The target was catechol 2,3-dioxygenase from Actinacidiphila glaucinigra.

Target sequence: MPHRSRIPRVLIKDGVMDYSIEVMIVPVTDVDRSSAFYTERAGFALDVDYAPADGFRVVQLTPPGSACSVQIGVGLTDAVPGSLRNLHLVVDDVERARRELAERGVAVGEVRHKWPVGEWRGGFRPGVDPERRDYASFVGFADPDGNTWVVQERGFHRAA

Starting minibinder sequence: MSEATKAYRKFLRKNPDLARLLQQLPLEKIKKAQARIFKVLAKGLPEEEARREARKIIEEVAAE

Here is the predicted structure of the unmutated complex.
């Protein structure tokens, strides 16, 4: 398959502005508690922790391998702490991801998969998708404030 | 949290001027500076020397 994402922007003629979501703000009540959760439990990398003035602090945390980061802090958002639902992480093995999160002390849910495949309002069945189809298998967890995450599987490859 | 990450967090909390410089960089430059700062912190240098080395790293990476 051609690697279209590796084509330099200068080669794209028709002027469509490229966007990237670089940062998402996650509203939390206790920045230190949440930073510890995301780094120690969820495995995110700590990028910066900056507090130039009273009432302002930004802690940037990046999921391993992601070009998008989360920011938690003080004075970053007026959203209710814990109000975000179904933030998505993508991994190549949801069972391994669940095991690693559980081993780090995350209260991670059970693996489930979308069924029936192709239905507009399908449900879930326990366990991974039998065919390990992209985007079919999930596990969830929440941060200390109740913001929820879903870990979704794409690109599963059985080990040699 | 790794020992390197714990030292890095503590270092940035003690040095908000350096944290500000890092916060202004794109993510890839932050990661590059961080990897080099981890090595500085592992040396166990006196605090002022570690600050000078880290600042130099951040400025070099920013200029690339």
């Amino acid at each position: 398959m051609p690697h279209r994402s590796r084509i330099p922007r200068v080669l794209i003629k028709d002027g469509v502005m490229d966007y990237s979501i670089e940062v998402m703000i996650v509203p939390v009540t206790d920045v230190d508690r949440s930073s510890a959760f995301y780094t120690e439990r969820a495995g995110f990398a700590l990028d910066v922790d900056y507090a130039p003035a009273d009432g302002f602090r930004v802690v940037q945390l990046t999921p391993p391998g992601s070009a998008c980061s989360v920011q938690i802090g003080v004075g970053l958002t007026d959203a209710v702490p814990g109000s975000l639902r179904n933030l998505h992480l993508v991994v190549d093995d949801v069972e391994r991801a669940r095991r690693e999160l559980a081993e780090r002390g995350v209260a991670v849910g059970e693996v489930r998969h979308k069924w029936p495949v192709g239905e507009w309002r399908g449900g879930f069945r326990p366990g991974v998708d039998p065919e390990r189809r992209d985007y079919a298998s999930f596990v969830g967890f929440a941060d200390p404030d109740g913001n929820t995450w879903v870990v979704q599987e794409r690109g599963f490859h059985r080990a040699a | 949290m790794s020992e390197a990450t714990k030292a890095y967090r503590k270092f940035l909390r003690k040095n908000p001027d350096l944290a500000r410089l890092l916060q202004q960089l794109p993510l890839e430059k932050i990661k590059k500076a961080q990897a080099r700062i981890f090595k500085v912190l592992a040396k166990g240098l006196p605090e002022e020397e570690a600050r000078r080395e880290a600042r130099k790293i951040i400025e070099e990476v920013a200029a690339e």

All structures and outcomes described here were predicted by computation, and none was measured experimentally.

The first variant carried two swaps in the binder, arginine 9 to valine in helix 1 and glutamine 34 to lysine in helix 3. Its predicted affinity increased greatly. Val9 kept arginine's contact with target Leu46 and added Asp49, while Lys34 preserved the hydrogen bond to the Leu46 backbone. Binder positions 9 and 13 both lost their salt bridges to target Asp32, which were apparently dispensable. Neither swap could be credited alone, and both were carried forward in the incumbent, the best design so far.

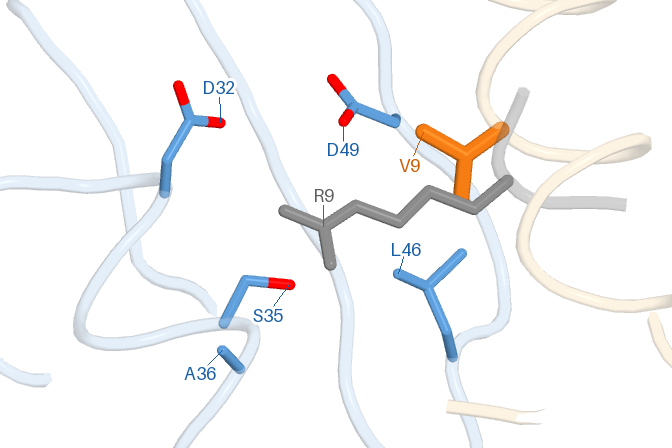
Arginine 9 to valine near target Asp32, Leu46 and Asp49, with the old side chain gray, the new one orange and target residues blue. The close-ups each come from a single predicted structure, whose polar contacts are dashed; some don't hold up in repeat predictions, and the text doesn't count them.

Compared with the incumbent, the binder carrying leucine 27 to threonine, in helix 3, showed a large loss of predicted affinity. Leucine had rested against Ala67 in a target loop, and the variant could not be placed reliably. The shorter, more polar threonine may have left that nonpolar contact unfilled.

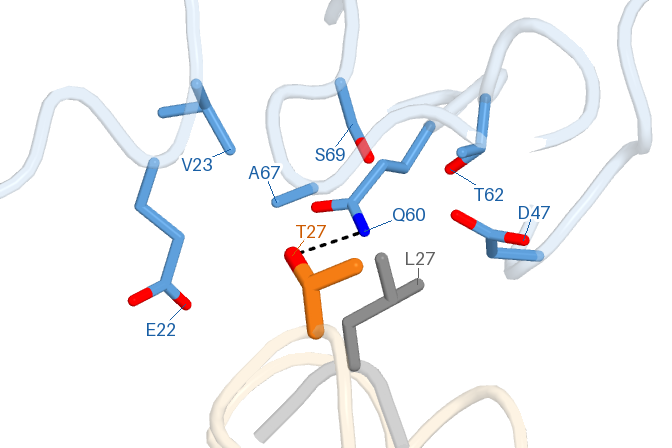
Leucine 27 to threonine, with target Gln60, Thr62 and Ala67.

Given leucine 12 to tyrosine, in helix 1, binding was expected to be greatly diminished. Binder Leu12 had lain against Val48 on a target strand, whereas the variant had no dependable bound arrangement. A rigid phenol ring probably fitted poorly where two aliphatic side chains had met.

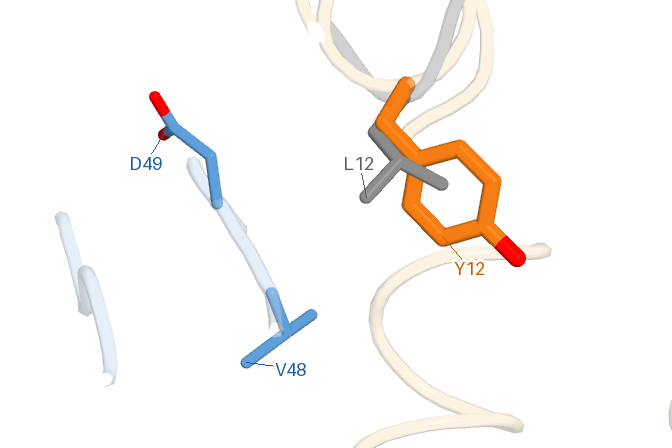
Leucine 12 to tyrosine, laid onto the incumbent's pose beside target Val48 and Asp49.

The predicted affinity of the leucine 27 to tyrosine variant decreased sharply. No trustworthy complex emerged to show what replaced leucine's contact with target Ala67. Taken with the threonine result, this suggested that extra bulk was no substitute for leucine's shape and nonpolar character.

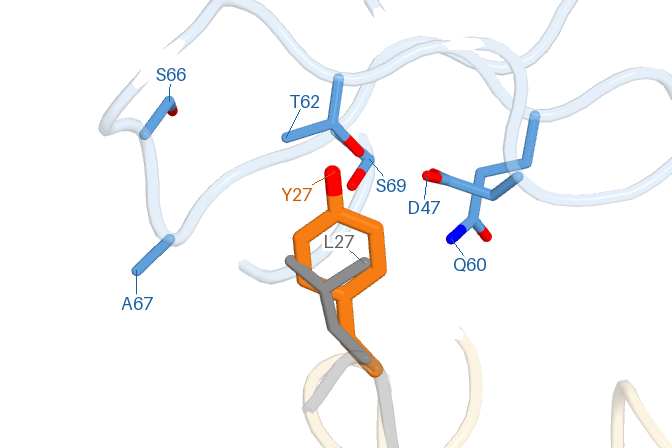
Leucine 27 to tyrosine, superimposed on the incumbent's pose near target Thr62, Ser66 and Ala67.

Relative to the incumbent, leucine 27 to arginine brought a large loss of computed affinity. The binder's position on the target became uncertain. Arginine has a flexible hydrocarbon stem, but its charged tip would presumably be costly to bury where leucine had met target Ala67.

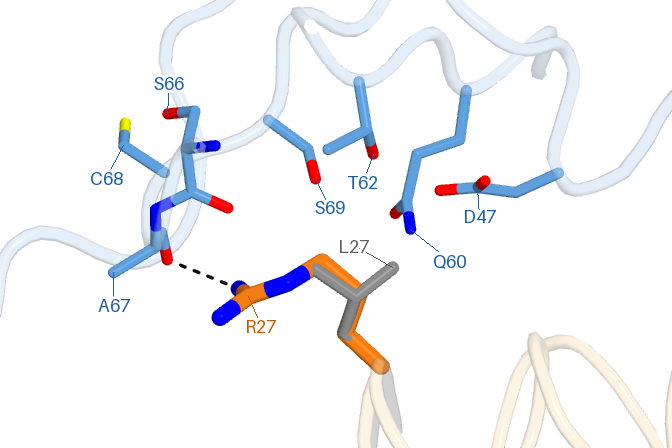
Leucine 27 to arginine among target Asp47, Thr62 and Ala67.

With leucine 12 to arginine and arginine 13 to tyrosine together in helix 1, much weaker binding was expected. In the incumbent, Leu12 had touched target Val48, and Arg13 had lain against target Asp49, close to the like charge of target Arg57. Any relief of that repulsion may have been outweighed by placing a charge beside Val48, but without a reliable complex or separated swaps, the cause remained open.

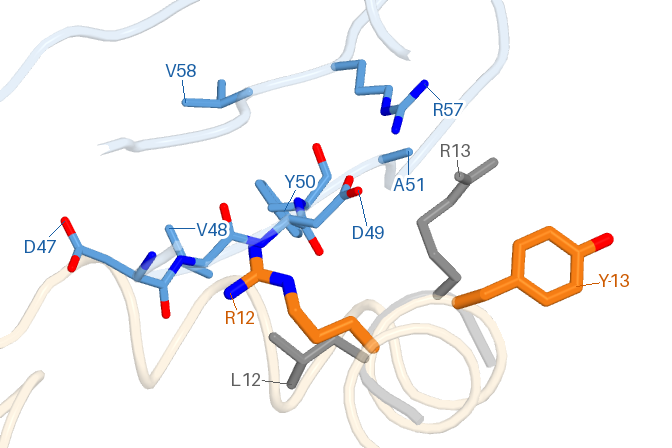
Leucine 12 to arginine and arginine 13 to tyrosine, laid onto the incumbent's pose by target Val48, Asp49 and Arg57.

Predicted affinity decreased for the variant combining leucine 12 to valine with glutamine 23 to phenylalanine, in helix 2. Val12 touched target Asp49 instead of Val48, while Phe23 kept glutamine's contact with Val48 and reached target Val58. Binder Arg13 gained salt bridges to target Asp32 and Asp49, but binder Val9 left Asp49, and binder Met1 lost its backbone hydrogen bond to target Glu40. The losses along helix 1 and at the terminus may have outweighed the gains, although neither swap was isolated.

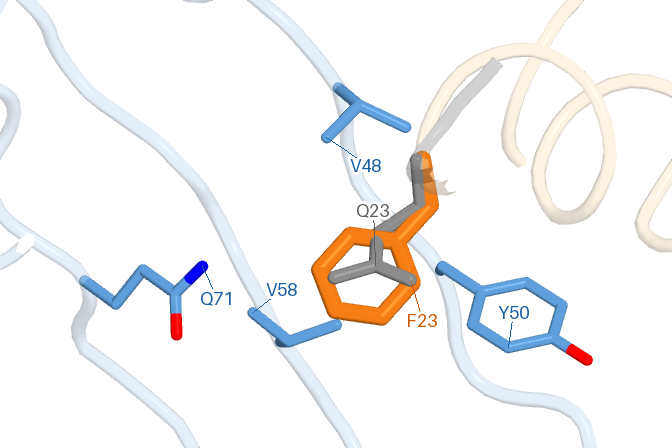
Glutamine 23 to phenylalanine, with target Val48, Tyr50 and Val58.

Against the incumbent, the binder carrying methionine 1 to serine and lysine 34 to glutamate showed a steep loss of predicted affinity. Met1, in the binder's terminal loop, had contacted Thr39 and Glu40 on a target helix, and Lys34 had hydrogen bonded to the backbone of target Leu46. The variant's placement was unresolved. Serine offers less packing surface, and glutamate might be repelled by nearby target Asp47, so either swap could have contributed.

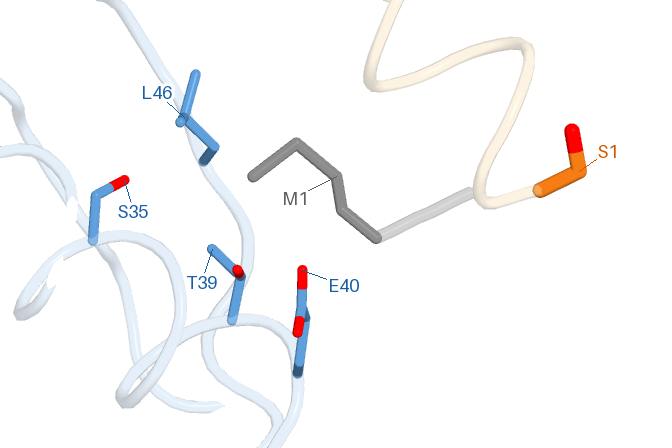
Methionine 1 to serine, overlaid on the incumbent's pose near target Thr39 and Glu40.

Given threonine 5 to methionine and arginine 13 to lysine, both in helix 1, the expected binding was greatly diminished. Thr5 had only grazed target Leu46, and Arg13 had leaned on target Asp49. No credible complex was obtained, and these contacts did not explain so large an effect.

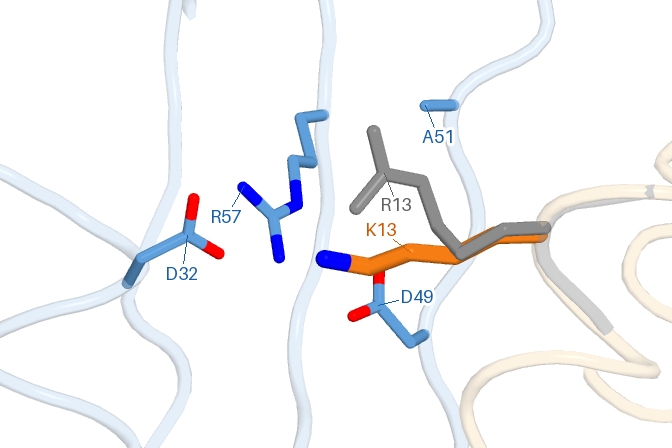
Arginine 13 to lysine, laid onto the incumbent's pose with target Asp32, Asp49 and Arg57.

The glutamine 23 to leucine variant's predicted affinity increased greatly. Glutamine had touched only target Val48, whereas leucine reached Val48, Tyr50 and Val58. Elsewhere in helix 2, binder Pro16 gained contacts with target Tyr50 and Pro52, and binder Leu22 with Val48. Replacing a polar amide with hydrocarbon probably let the helix settle onto this hydrophobic patch of the target's strands. The variant became the incumbent, carrying Leu23 forward alongside Val9 and Lys34.

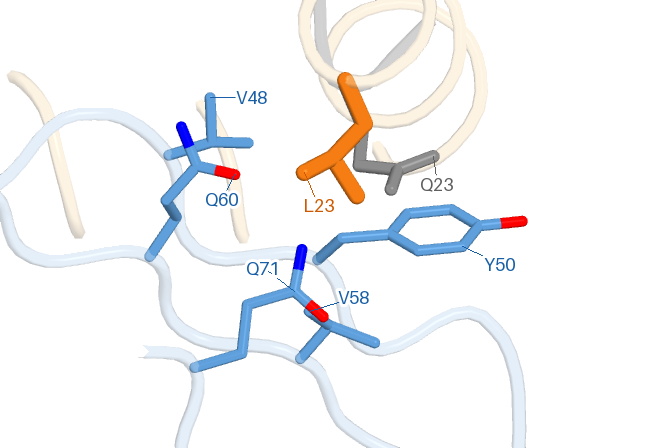
Glutamine 23 to leucine beside target Val48, Tyr50 and Val58.

Compared with this new incumbent, the binder carrying alanine 19 to tryptophan and leucine 27 to phenylalanine showed a large loss of modelled affinity. Ala19, in helix 2, had sat against target Tyr50, and Leu27 now bordered target Thr62 as well as Ala67. The variant could not be positioned with confidence. Either aromatic ring might have crowded a site suited to a smaller side chain.

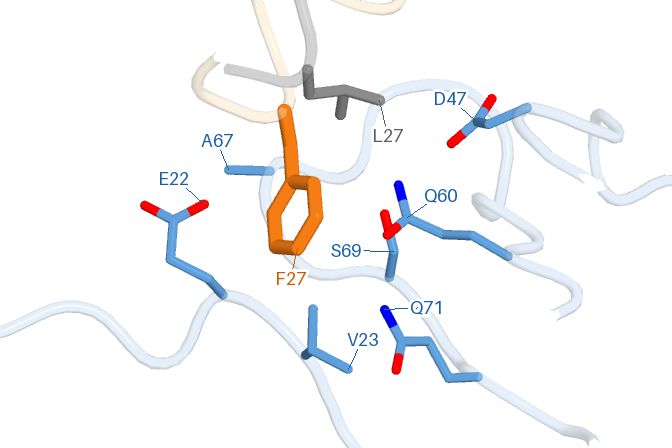
Leucine 27 to phenylalanine, with target Asp47, Gln60 and Ala67.

With alanine 19 to leucine alone, binding was expected to be much weaker. Alanine's methyl group had met target Tyr50, and the enlarged variant had no well-defined placement. Since leucine is also nonpolar, the likely difficulty was a lack of room between the helix and the tyrosine.

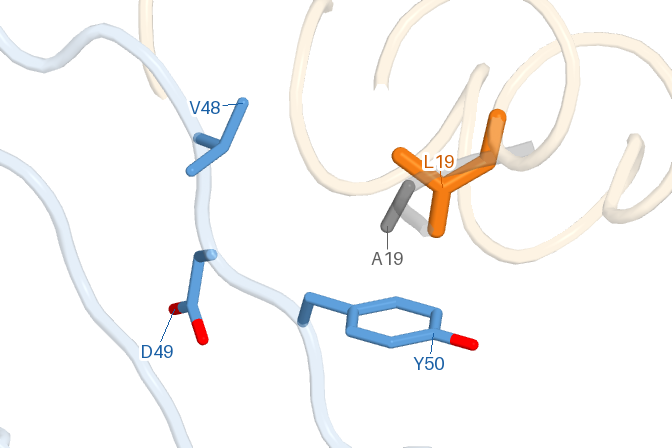
Alanine 19 to leucine near target Val48, Asp49 and Tyr50.

The predicted affinity of the leucine 23 to isoleucine variant was roughly maintained. Isoleucine covered the same target residues, Val48, Tyr50 and Val58, although binder Pro16 lost touch with target Pro52. The patch seemed to accept either branching pattern in an aliphatic side chain of this size. The incumbent retained Leu23.

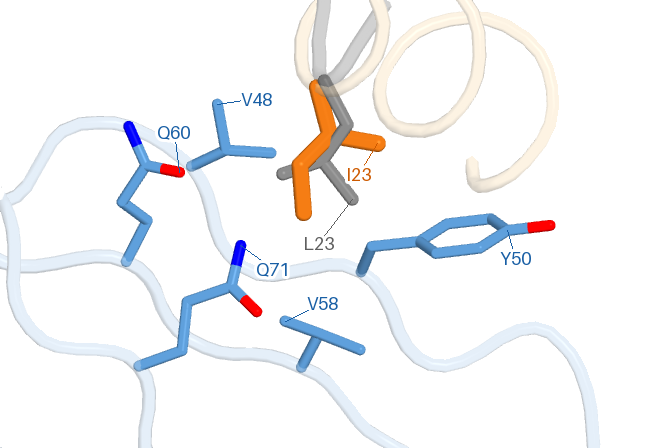
Leucine 23 to isoleucine, with target Val48, Tyr50 and Val58.

Relative to the incumbent, leucine 12 to arginine on its own produced a large loss of predicted affinity. Leucine had contacted target Val48, but no reliable arrangement was found with arginine. This swap thus needed no accompanying change at position 13 to be damaging, consistent with Val48 favoring an aliphatic partner.

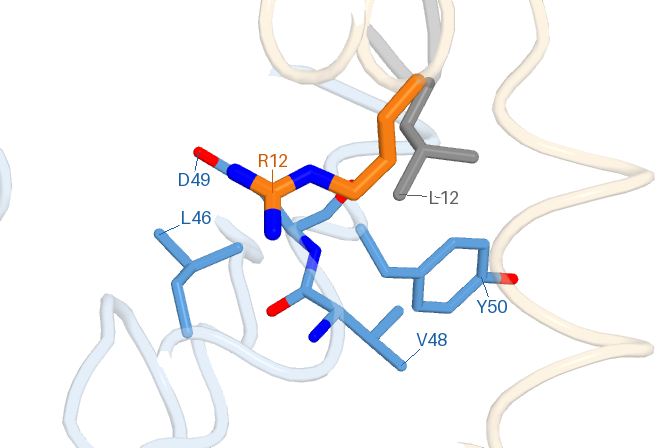
Leucine 12 to arginine, superimposed on the incumbent's pose by target Leu46, Val48 and Tyr50.

Given arginine 13 to isoleucine and alanine 19 to isoleucine, greatly diminished binding was expected. Arg13 had contacted target Asp49 and Ala51, and Ala19 target Tyr50, while the variant's contacts could not be established. Crowding at position 19 would agree with the leucine result there, though the loss of arginine might also have mattered.

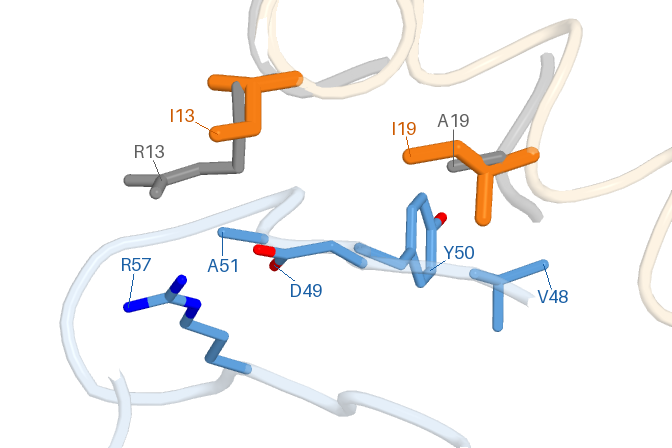
Arginine 13 to isoleucine and alanine 19 to isoleucine near target Asp49, Tyr50 and Ala51.

The lysine 34 to leucine variant's computed affinity fell sharply. Leucine rested against target Asp47 but gave up lysine's hydrogen bond to the backbone of target Leu46. Binder Arg13 also parted from target Asp49, and binder Pro16 from target Pro52. This part of the strand appeared to need a hydrogen bond donor, which a hydrocarbon side chain cannot supply.

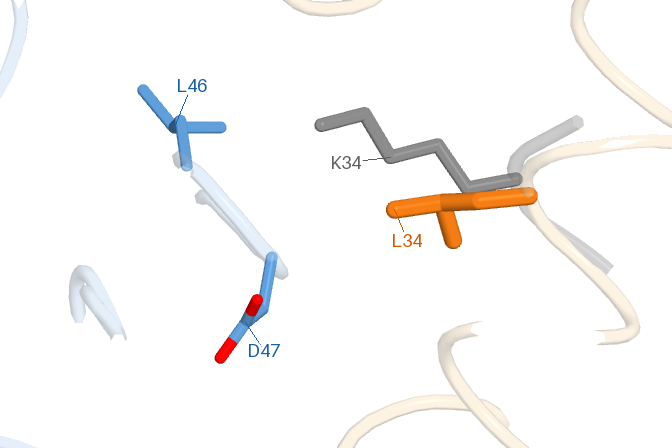
Lysine 34 to leucine beside target Leu46 and Asp47.

In comparison with the incumbent, the binder carrying tyrosine 8 to arginine, in helix 1, showed a large loss of predicted affinity. Tyrosine had lain against target Leu46 and hydrogen bonded to the backbone of target Asp47, whereas arginine only bonded to the Leu46 backbone. Binder Val9, Leu12 and Arg13 lost contact with target Asp49, Val48 and Ala51, respectively. New salt bridges from Arg13 to target Asp32 and Asp49, and a contact from binder Lys34 to Asp47, did not compensate. The ring probably helped seat the whole helix.

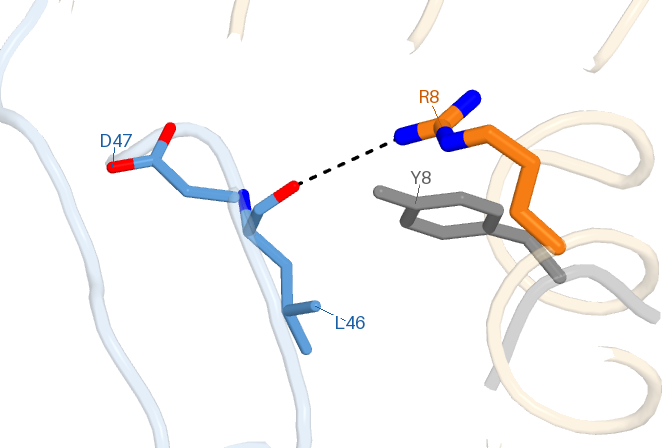
Tyrosine 8 to arginine, with target Leu46 and Asp47.

With leucine 27 to aspartate, binding was expected to be far weaker. Leucine's fit against target Thr62 and Ala67 gave way to an uncertain complex. A short, charged side chain would plausibly lose that packing and be costly to strip of water.

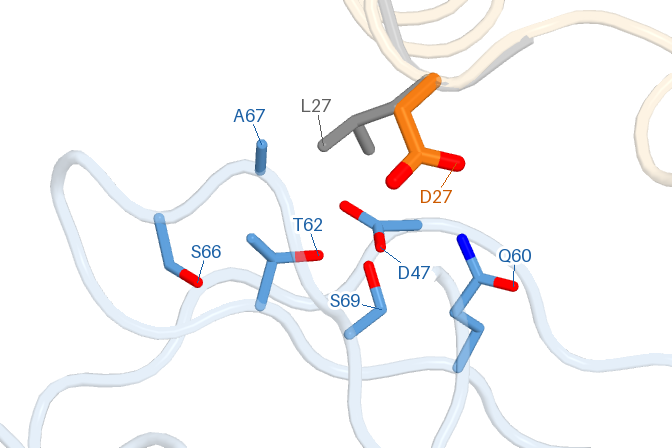
Leucine 27 to aspartate, overlaid on the incumbent's pose near target Asp47, Thr62 and Ala67.

Predicted affinity decreased greatly for the variant pairing arginine 13 to lysine with leucine 27 to tyrosine. Arg13 had met target Asp49 and Ala51, and Leu27 target Thr62 and Ala67, but the variant could not be placed dependably. Tyr27 alone had been strongly unfavorable in an earlier incumbent and might have sufficed here, leaving the effect of Lys13 unknown.

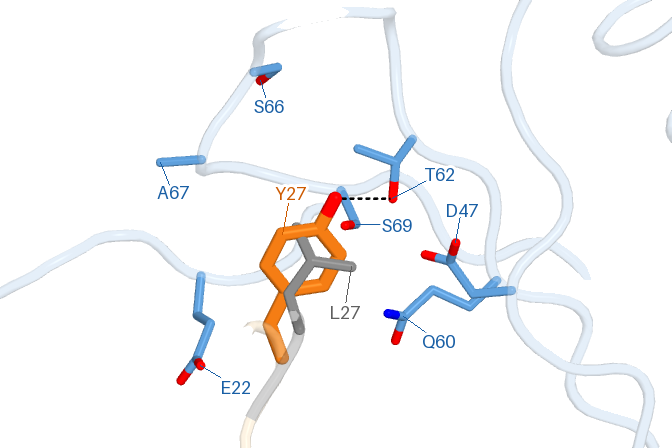
Leucine 27 to tyrosine among target Gln60, Thr62 and Ala67.

The best design overall combined arginine 9 to valine, glutamine 23 to leucine and glutamine 34 to lysine. It was predicted to bind far better than the starting design, and its interface was modelled with confidence.

Final sequence: MSEATKAYVKFLRKNPDLARLLLQLPLEKIKKAKARIFKVLAKGLPEEEARREARKIIEEVAAE

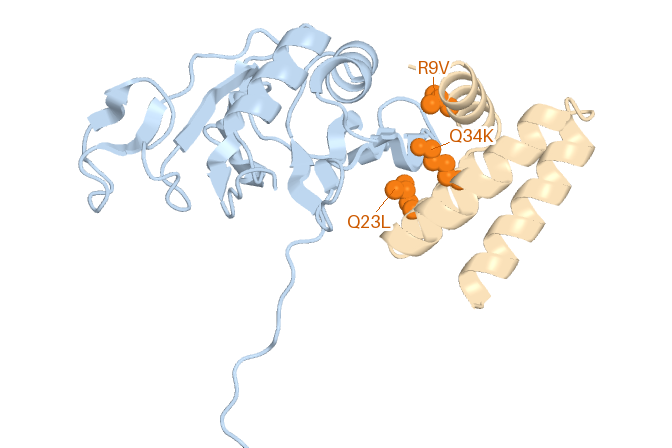
The whole final complex, with the target pale blue, the binder pale orange and side chains that differ from the start as orange spheres.

The predictions favored a binder that covered the target strand from Leu46 to Tyr50 with closely fitted nonpolar side chains and hydrogen bonded to its backbone. Binder position 23 was best served by leucine or isoleucine against target Val48, Tyr50 and Val58. Leucine was preferred at position 12, against Val48, and at position 27, against target Thr62 and Ala67, while the small Ala19 suited the approach to Tyr50. Binder Tyr8 and Lys34 supplied the hydrogen bonds to the target backbone. Binder Val9 lay against target Leu46 and Asp49, although its contribution, like those of binder Met1 and Arg13, was never isolated.

The predictions disfavored added bulk at binder position 19, aromatic or charged replacements at 12 and 27, a small polar residue at 27, arginine in place of the ring at 8, and removal of the donor at 34. Extra salt bridges to the target's aspartates did not make up for disturbed packing in the variants that gained them.